The surface we are looking at centers on a beta strand, with loops at either end and helices nearby. It belongs to a bacterial DUF2325 domain-containing protein, of which our target may be a single domain, and the binder that covers it is a nanobody of 125 residues. Every structure here is a model, and every effect on binding is an estimate that no experiment has checked.

Here is the target: MCVALIGGMDRLKREYERTADGYDIDLRHFARGCPSFEKRLNGMDTIIIFTNRISHDARKVAIAKGNSMGVPVLMCHSSGISSLKRCLCEIKE

And here is the starting nanobody: EVQLVESGGGLVQPGGSLRLSCAASGFTVYDYDVAWFRQAPGKEREGVSGILPAYDTTYYADSVKGRFTISSDNAKNTVYLQMNSLRPEDTAVYYCARNRLKGTVAPGDEYFDYWGKGTLVTVSS

Computed backbone of the complex, before any changes:
Amino acid sequence: MCVALIGGMDRLKREYERTADGYDIDLRHFARGCPSFEKRLNGMDTIIIFTNRISHDARKVAIAKGNSMGVPVLMCHSSGISSLKRCLCEIKE
Amino acid sequence: EVQLVESGGGLVQPGGSLRLSCAASGFTVYDYDVAWFRQAPGKEREGVSGILPAYDTTYYADSVKGRFTISSDNAKNTVYLQMNSLRPEDTAVYYCARNRLKGTVAPGDEYFDYWGKGTLVTVSS
């Protein structure tokens, strides 16, 4: 299962990836301000957006891309490891 | 006991307007993607529009963009679909549904766990 994480803190990239490995999820992290993430979302099964650390335009692009790909877009207000764990738990059910 | 109750359907002439309401109970519409779907006779059910108020997110099918407007009244726990410039092709039973995942928008009806019974909209001369 491949999941894109858009936003959050660059310094937590390895922590985000390690956390997702614990759920058997292949996480692709796209830091805030990455301008060409849209095409790199192809093949993802789910998109997670940390809305407190993303521009309004980037959020709209990600939502539109998720809709065109037929995949869910999960939004979270905060960007910590515990927030990521909650999002990943909801995805795994 | 999650419930969704649609109202506001009816018969209208082409070019006319209708406002559909989806009254929700058992959950807070603020936190969920609540969407409208429609099914015309002999066709598959299709998504029309959805709203996730907590994240100021709305979305529309291309066939209804610019004509339909989705909104919510969080104090009344109700979602509205304002349908303007109606066409015969908009004739369908309109359903209100809730996404099973809090804080999530999703394109397919398989992501929605609770459904209203539907309200019929007929657009004909």
């Amino acid at each position: 299962m491949c999941v894109a994480l858009i936003g959050g803190m660059d310094r937590l990239k390895r922590e985000y990836e390690r956390t997702a490995d614990g759920y058997d999820i292949d996480l692709r992290h796209f830091a805030r301000g990455c301008p060409s993430f849209e095409k790199r979302l192809n093949g993802m099964d789910t998109i997670i957006i940390f809305t407190n650390r993303i521009s309004h335009d980037a959020r709209k692009v990600a939502i539109a891309k998720g809709n065109s790909m037929g995949v869910p877009v999960l939004m979270c207000h905060s960007s910590g490891i515990s927030s990521l764990k909650r999002c990943l738990c909801e995805i795994k059910e | 006991e999650v419930q969704l109750v649609e109202s506001g359907g009816g018969l209208v002439q082409p070019g006319g307007s209708l406002r559909l309401s989806c009254a929700a109970s058992g959950f807070t519409v603020y936190d969920y993607d609540v969407a409208w779907f429609r099914q015309a006779p002999g066709k598959e059910r299709e998504g029309v529009s959805g709203i996730l108020p907590a994240y100021d997110t709305t979305y529309y099918a291309d066939s209804v963009k610019g004509r339909f407007t989705i909104s919510s009244d969080n104090a009344k726990n109700t979602v509205y679909l304002q349908m303007n410039s109606l066409r015969p092709e908009d004739t369908a039973v309109y359903y209100c549904a809730r996404n099973r995942l809090k804080g999530t928008v999703a394109p397919g009806d398989e992501y929605f766990d609770y459904w209203g019974k539907g309200t019929l909209v007929t657009v004909s001369s």

We number both chains sequentially, without an antibody numbering scheme. At the start, the nanobody's CDR3 lies along the strand, with G103 and V105 making backbone hydrogen bonds to the target's M75 and V73. From CDR2, Y55 reaches the target's T51, M75, C76 and H77. Each trial makes substitutions in the parent sequence, meaning the best nanobody so far, and is compared with it.

## Trial 1: positions 55 and 106

With Y55Q+A106F, predicted affinity decreases sharply. Glutamine removes the ring that lies against the target's T51, M75, C76 and H77, while phenylalanine adds bulk where a small alanine meets the target's P72. Either could be disruptive, but the variant cannot be placed reliably, so its contacts are unknown. We keep the starting sequence.

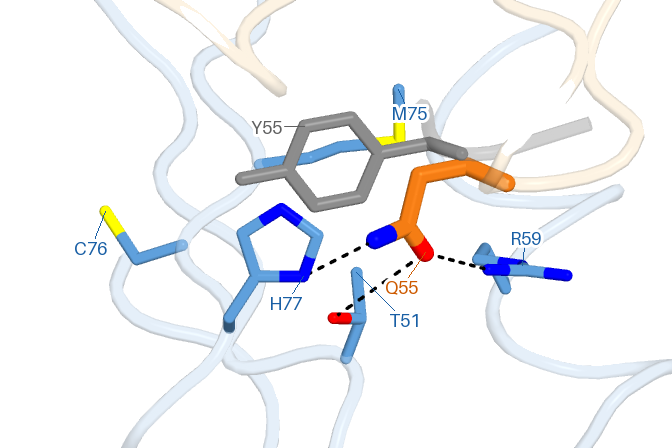
Y55Q is shown near the target's T51, R59, M75, C76 and H77, with the old side chain gray, the new one orange and target residues blue. The close-ups each come from a single predicted structure, whose polar contacts are dashed; only those that persist from model to model count as bonds in the text.

## Trial 2: positions 101 and 103

L101I+G103Y is predicted to boost binding. In CDR3, I101 rests against the target's E90, which leucine only grazes. Y103 keeps the backbone hydrogen bond to the target's M75 and adds side-chain contact with it, plausibly because an aromatic ring suits methionine's flexible, nonpolar chain. Meanwhile, the nanobody's Y55 loses its hydrogen bond to the target's M75 and its contacts with C76 and H77, and its backbone now bonds to the target's R59. Both substitutions enter the parent sequence.

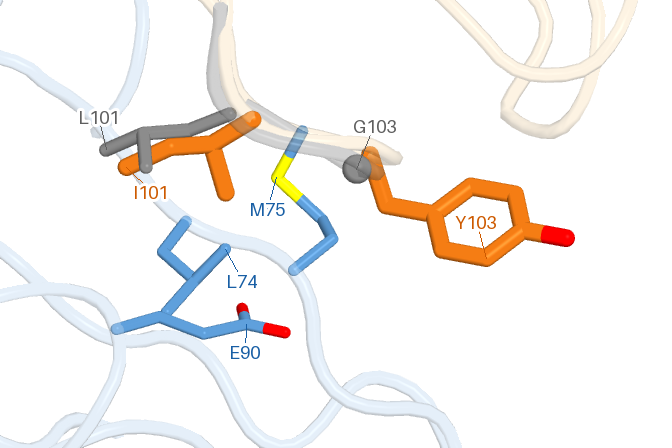
G103Y and L101I appear with the target's L74, M75 and E90.

## Trial 3: positions 55 and 105

Y55Q+V105Y is expected to be a much weaker binder. In the parent sequence, V105 sits against the target's V73 and pairs with its backbone. Tyrosine may be too large there, and the ring at position 55 is gone as well. With no dependable model of the complex, we cannot separate these explanations.

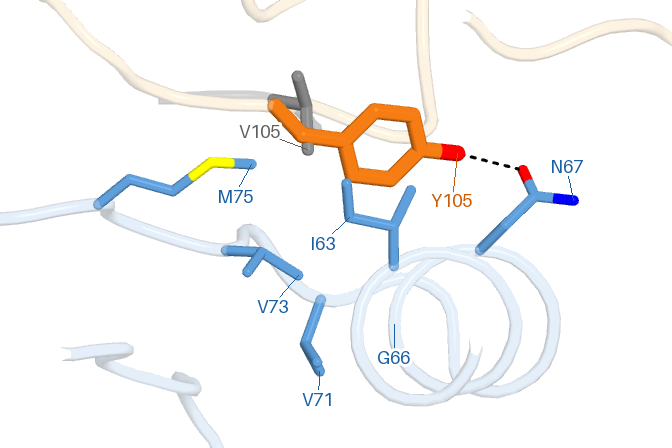
V105Y is drawn among the target's I63, G66, N67, V71, V73 and M75.

## Trial 4: positions 101 and 104

Predicted affinity decreases for I101L+T104V. Returning to leucine loosens the contact with the target's E90. At position 104, valine touches the target's L74 just as threonine does, with a similar shape but no hydroxyl. The visible loss is at position 101, though the missing hydroxyl could also matter.

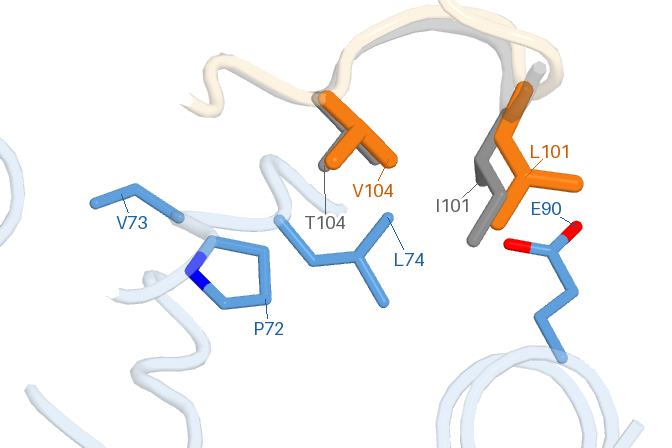
T104V and I101L are shown with the target's P72, V73, L74 and E90.

## Trial 5: positions 55 and 57

Next comes Y55S+T57W, which is predicted to diminish binding. Serine keeps the backbone bond to the target's R59 and still touches M75, but no longer lies against T51 or R59. Tryptophan extends position 57 from the target's I63 to K60. Elsewhere, the nanobody's T104 gains the target's P72 and V73, and its Y111 bonds to the backbone of the target's G70. These additions may not compensate for the lost tyrosine ring.

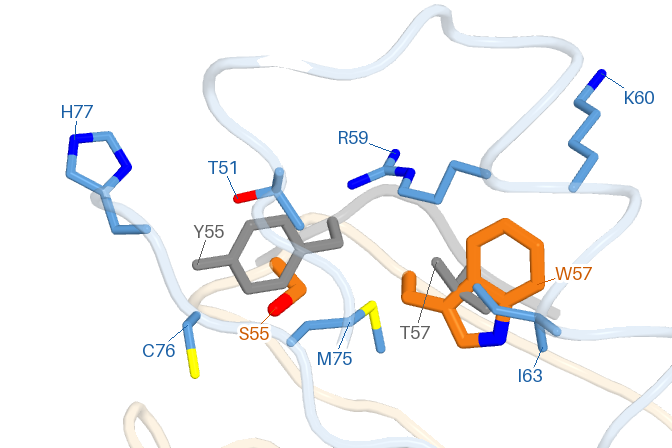
Y55S and T57W appear beside the target's T51, R59, K60, I63, M75, C76 and H77.

## Trial 6: positions 100 and 101

R100Q+I101L gives what we expect to be a weaker binder. The long, positively charged R100 hydrogen-bonds to the backbone of E93, the last residue of our target, whereas the shorter, neutral glutamine finds no lasting contact. Leucine again only brushes the target's E90. Both changes loosen the hold on this end of the target, so either could contribute.

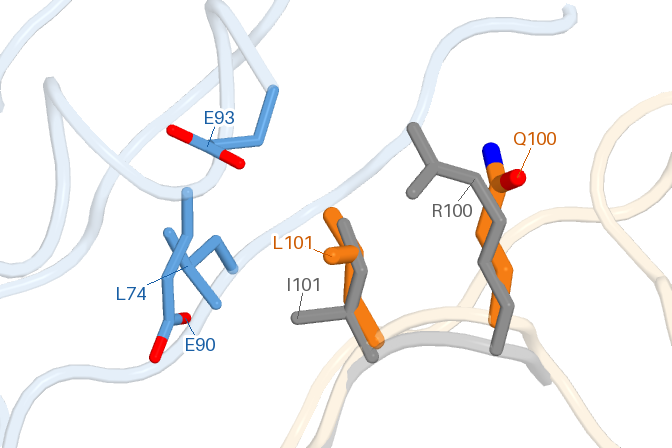
I101L and R100Q are drawn with the target's L74, E90 and E93.

## Trial 7: positions 59 and 105

For Y59F+V105P, predicted affinity decreases. In CDR2, F59 keeps tyrosine's contact with the target's N67 and adds I63. P105 retains a backbone bond to the target's V73 and also reaches M75, while the nanobody's T104 gains the target's V73. These contacts do not explain the decline, although proline, lacking an amide hydrogen, is generally awkward in paired strands.

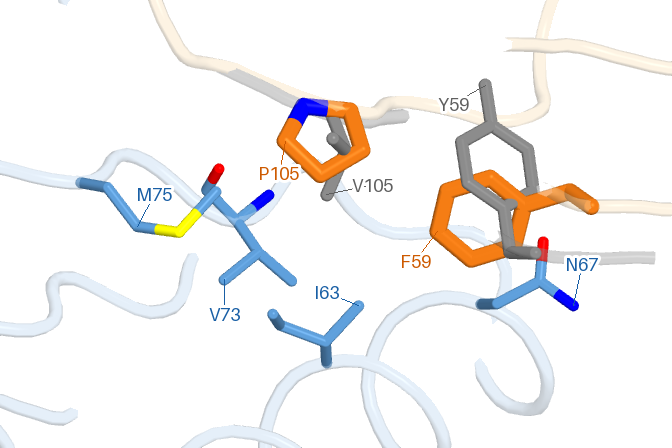
V105P and Y59F are shown with the target's I63, N67, V73 and M75.

## Trial 8: positions 104 and 106

T104L+A106V is predicted to diminish binding greatly. Leucine spreads from the target's L74 onto P72 and V73, valine keeps alanine's contact with P72, and the nanobody's P107 picks up the target's V71. Again, the contacts offer no clear cause. Larger side chains might strain this stretch of CDR3, and touching more of the target need not mean fitting it better.

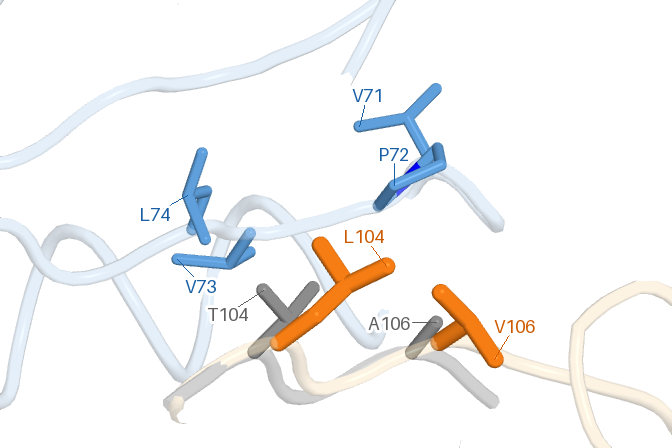
T104L and A106V appear along the target's V71, P72, V73 and L74.

## Trial 9: positions 55 and 103

Y55I+Y103G brings a large decrease in predicted affinity. The two tyrosines being replaced both lie against the target's M75. Isoleucine is nonpolar but has no flat face, and glycine has no side chain. Uncovering the methionine is a reasonable explanation, but the variant's placement is too uncertain to confirm it.

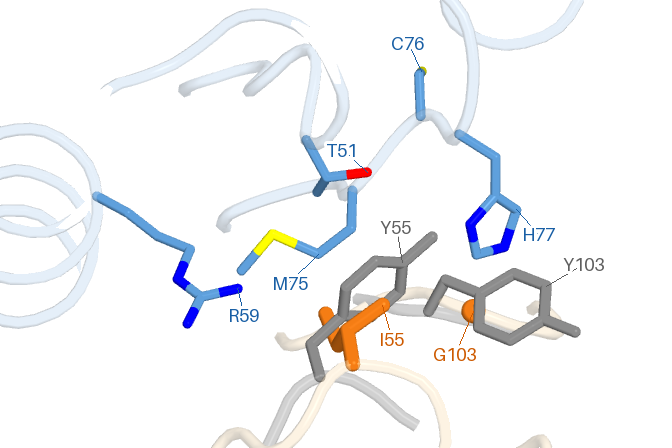
Y55I and Y103G are drawn near the target's T51, R59, M75, C76 and H77.

## Trial 10: positions 103 and 111

We expect Y103S+Y111R to be a weaker binder. Serine preserves the backbone bond to the target's M75 but loses the side-chain contact, even as the nanobody's Y55 regains its bond to that residue's backbone. R111 still touches the target's P72, although arginine may suit a proline ring less well than tyrosine does. The loss of either aromatic ring could be responsible.

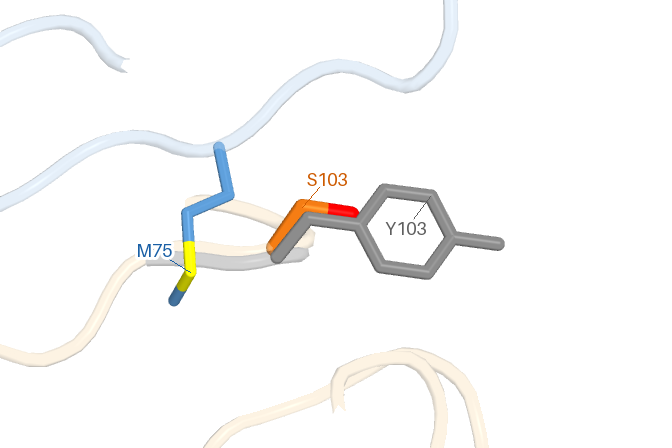
Y103S is shown beside the target's M75.

## Trial 11: positions 57 and 107

With T57I+P107T, predicted affinity increases substantially. I57 keeps threonine's contact with the target's I63 and also reaches M75, so a nonpolar side chain now spans helix and strand. T107 touches the target's N67, where proline meets G70, and may give CDR3 more freedom to settle. We cannot divide the credit, and both substitutions join L101I+G103Y in the parent sequence.

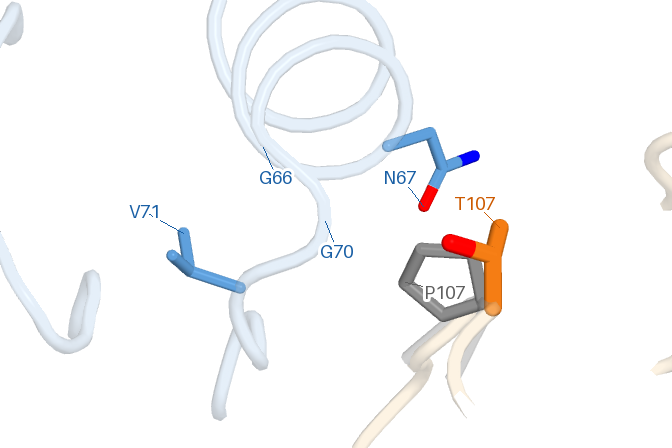
P107T appears with the target's G66, N67, G70 and V71.

## Trial 12: positions 103 and 104

Y103L+T104V is expected to be a far weaker binder than this new parent sequence. The residues being replaced contact the target's M75 and L74, respectively. Both replacements are nonpolar, which suggests that hydrophobicity alone is not enough along the strand. No trustworthy binding arrangement emerges to show what changes.

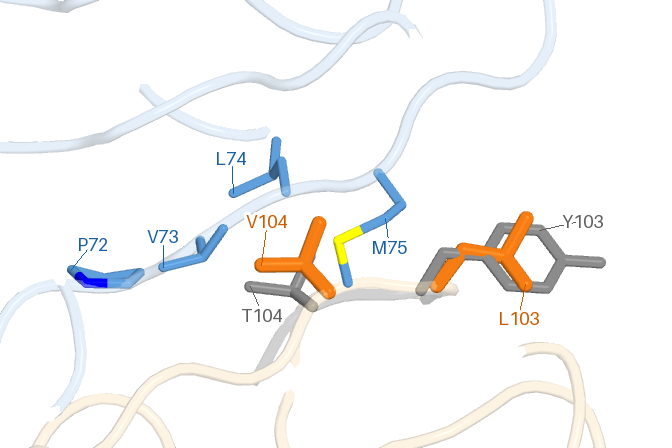
T104V and Y103L are shown with the target's P72, V73, L74 and M75, with the variant laid onto the earlier design's pose.

## Trial 13: positions 34 and 55

V34I+Y55F is predicted to diminish binding. Position 34, in CDR1, has no persistent target contact before or after. F55 keeps the target's T51 and M75 and the backbone bond to R59, but trades its other contact with R59 for one with H77. Tyrosine's hydroxyl may help position the ring, though an indirect effect of I34 remains possible.

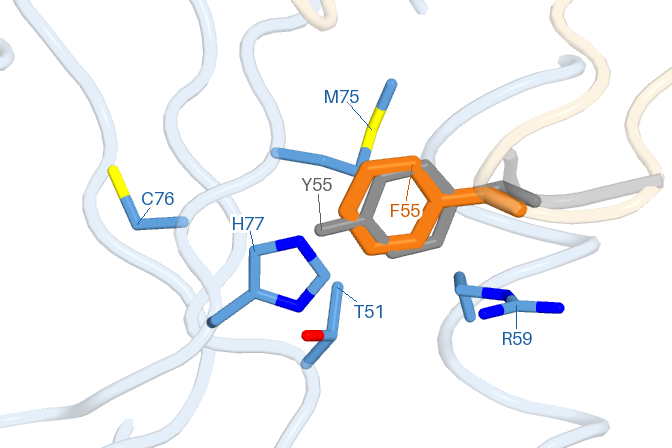
Y55F is drawn with the target's T51, R59, M75, C76 and H77.

## Trial 14: positions 100 and 104

Predicted affinity decreases steeply with R100G+T104I. Glycine removes the side chain that reaches the target's E93 and may make CDR3 more flexible, while isoleucine puts a larger, nonpolar group beside the target's L74. The modeled complex is unreliable, so both explanations stay tentative.

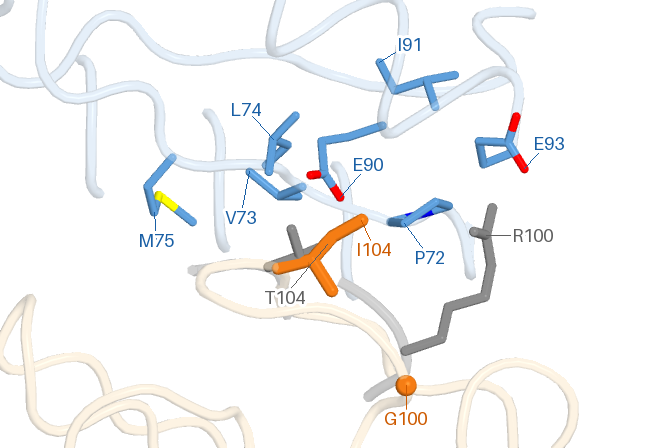
T104I and R100G appear with the target's P72, V73, L74, M75, E90, I91 and E93.

## Trial 15: positions 55 and 101

Y55M+I101Y is predicted to diminish binding severely. Methionine puts a flexible chain in place of the rigid ring against the target's T51, R59 and M75, and tyrosine may crowd the spot where isoleucine meets the target's E90. The variant finds no convincing position on the target, leaving its contacts unknown.

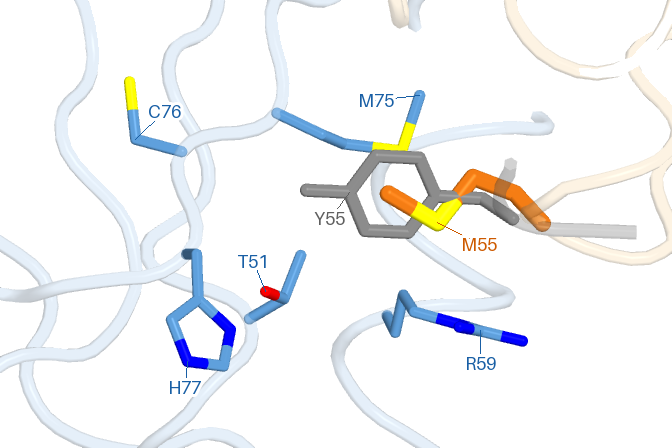
Y55M is shown near the target's T51, R59, M75, C76 and H77.

## Trial 16: positions 55 and 100

From Y55Q+R100K we expect a much weaker binder. Q55 keeps the backbone bond to the target's R59, adds another hydrogen bond to it and still touches M75, but no longer lies against T51 or R59. K100 preserves the positive charge yet loses the bond to the target's E93. We can infer that arginine's reach and geometry may matter beyond its charge, although the missing ring could also explain the result.

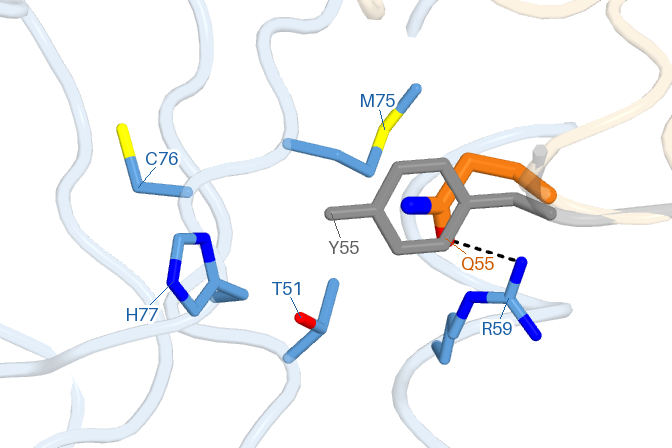
Y55Q appears beside the target's T51, R59, M75, C76 and H77.

## Trial 17: positions 52 and 100

L52T+R100Y produces a marked decrease in predicted affinity. In CDR2, L52 makes only glancing contact with the target's M75, and threonine is shorter and more polar. Tyrosine at position 100 lacks the guanidinium group that suits the backbone of the target's E93. How this variant would sit remains unresolved, so we cannot assign the loss.

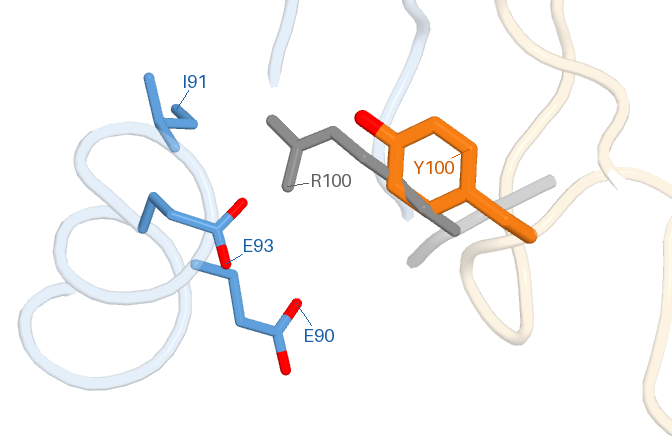
R100Y is drawn near the target's E90, I91 and E93.

## Trial 18: positions 55 and 100

Y55F+R100H is predicted to diminish binding considerably. F55 retains the target's T51 and M75 and the backbone bond to R59, but otherwise loses touch with R59. The shorter H100 has no steady partner in place of the target's E93, and the nanobody's Y103 loses its side-chain contact with the target's M75. The disturbance seems to spread beyond the substituted residues.

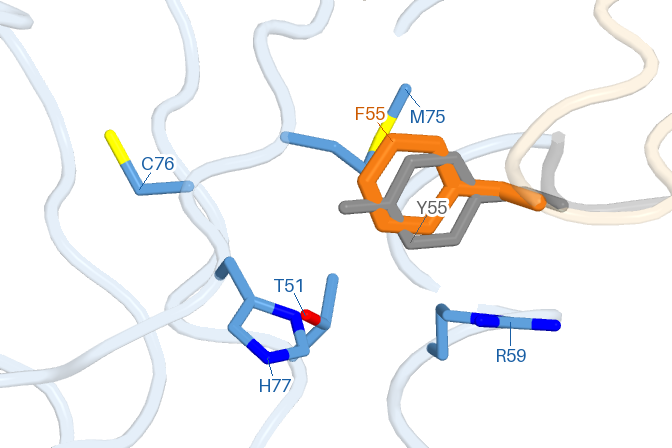
Y55F is shown with the target's T51, R59, M75, C76 and H77.

## What this target wants

The best design comes from trial 11 and carries T57I+L101I+G103Y+P107T. Its interface is modeled with confidence, and it is expected to be a much stronger binder than the starting nanobody.

Here is its sequence: EVQLVESGGGLVQPGGSLRLSCAASGFTVYDYDVAWFRQAPGKEREGVSGILPAYDITYYADSVKGRFTISSDNAKNTVYLQMNSLRPEDTAVYYCARNRIKYTVATGDEYFDYWGKGTLVTVSS

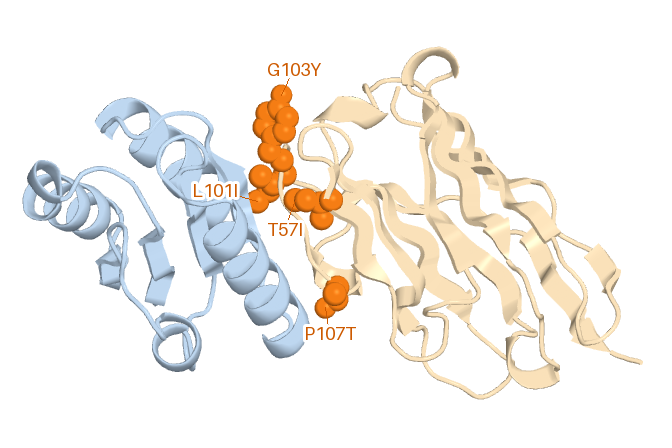
The whole final complex is shown with the target pale blue, the binder pale orange and side chains that differ from the start as orange spheres.

Because the substitutions come in pairs, our preferences at single positions are inferences. The predictions favor a CDR3 that pairs with the target's strand, through backbone bonds from Y103 to M75 and from V105 to V73. They also favor surrounding the target's M75 with tyrosines at nanobody positions 55 and 103 and a branched, nonpolar isoleucine at 57, which reaches the target's I63 too.

Near the target's C-terminus, they favor arginine at nanobody position 100 for the backbone of E93, and isoleucine at 101 against E90. Along the strand and beyond it, modest side chains fare best: the nanobody's T104, V105, A106 and T107 meet the target's L74, V73, P72 and N67, respectively. The nanobody's Y111 adds an aromatic ring against that same proline.

What should we avoid? The predictions discourage replacing the nanobody's Y55, R100 or Y103, even with a close chemical relative, making position 104 more hydrophobic, and adding bulk at positions 104 to 106. On this surface, they favor side chains that fit around the paired strands, and extra contacts alone are no assurance of a better design.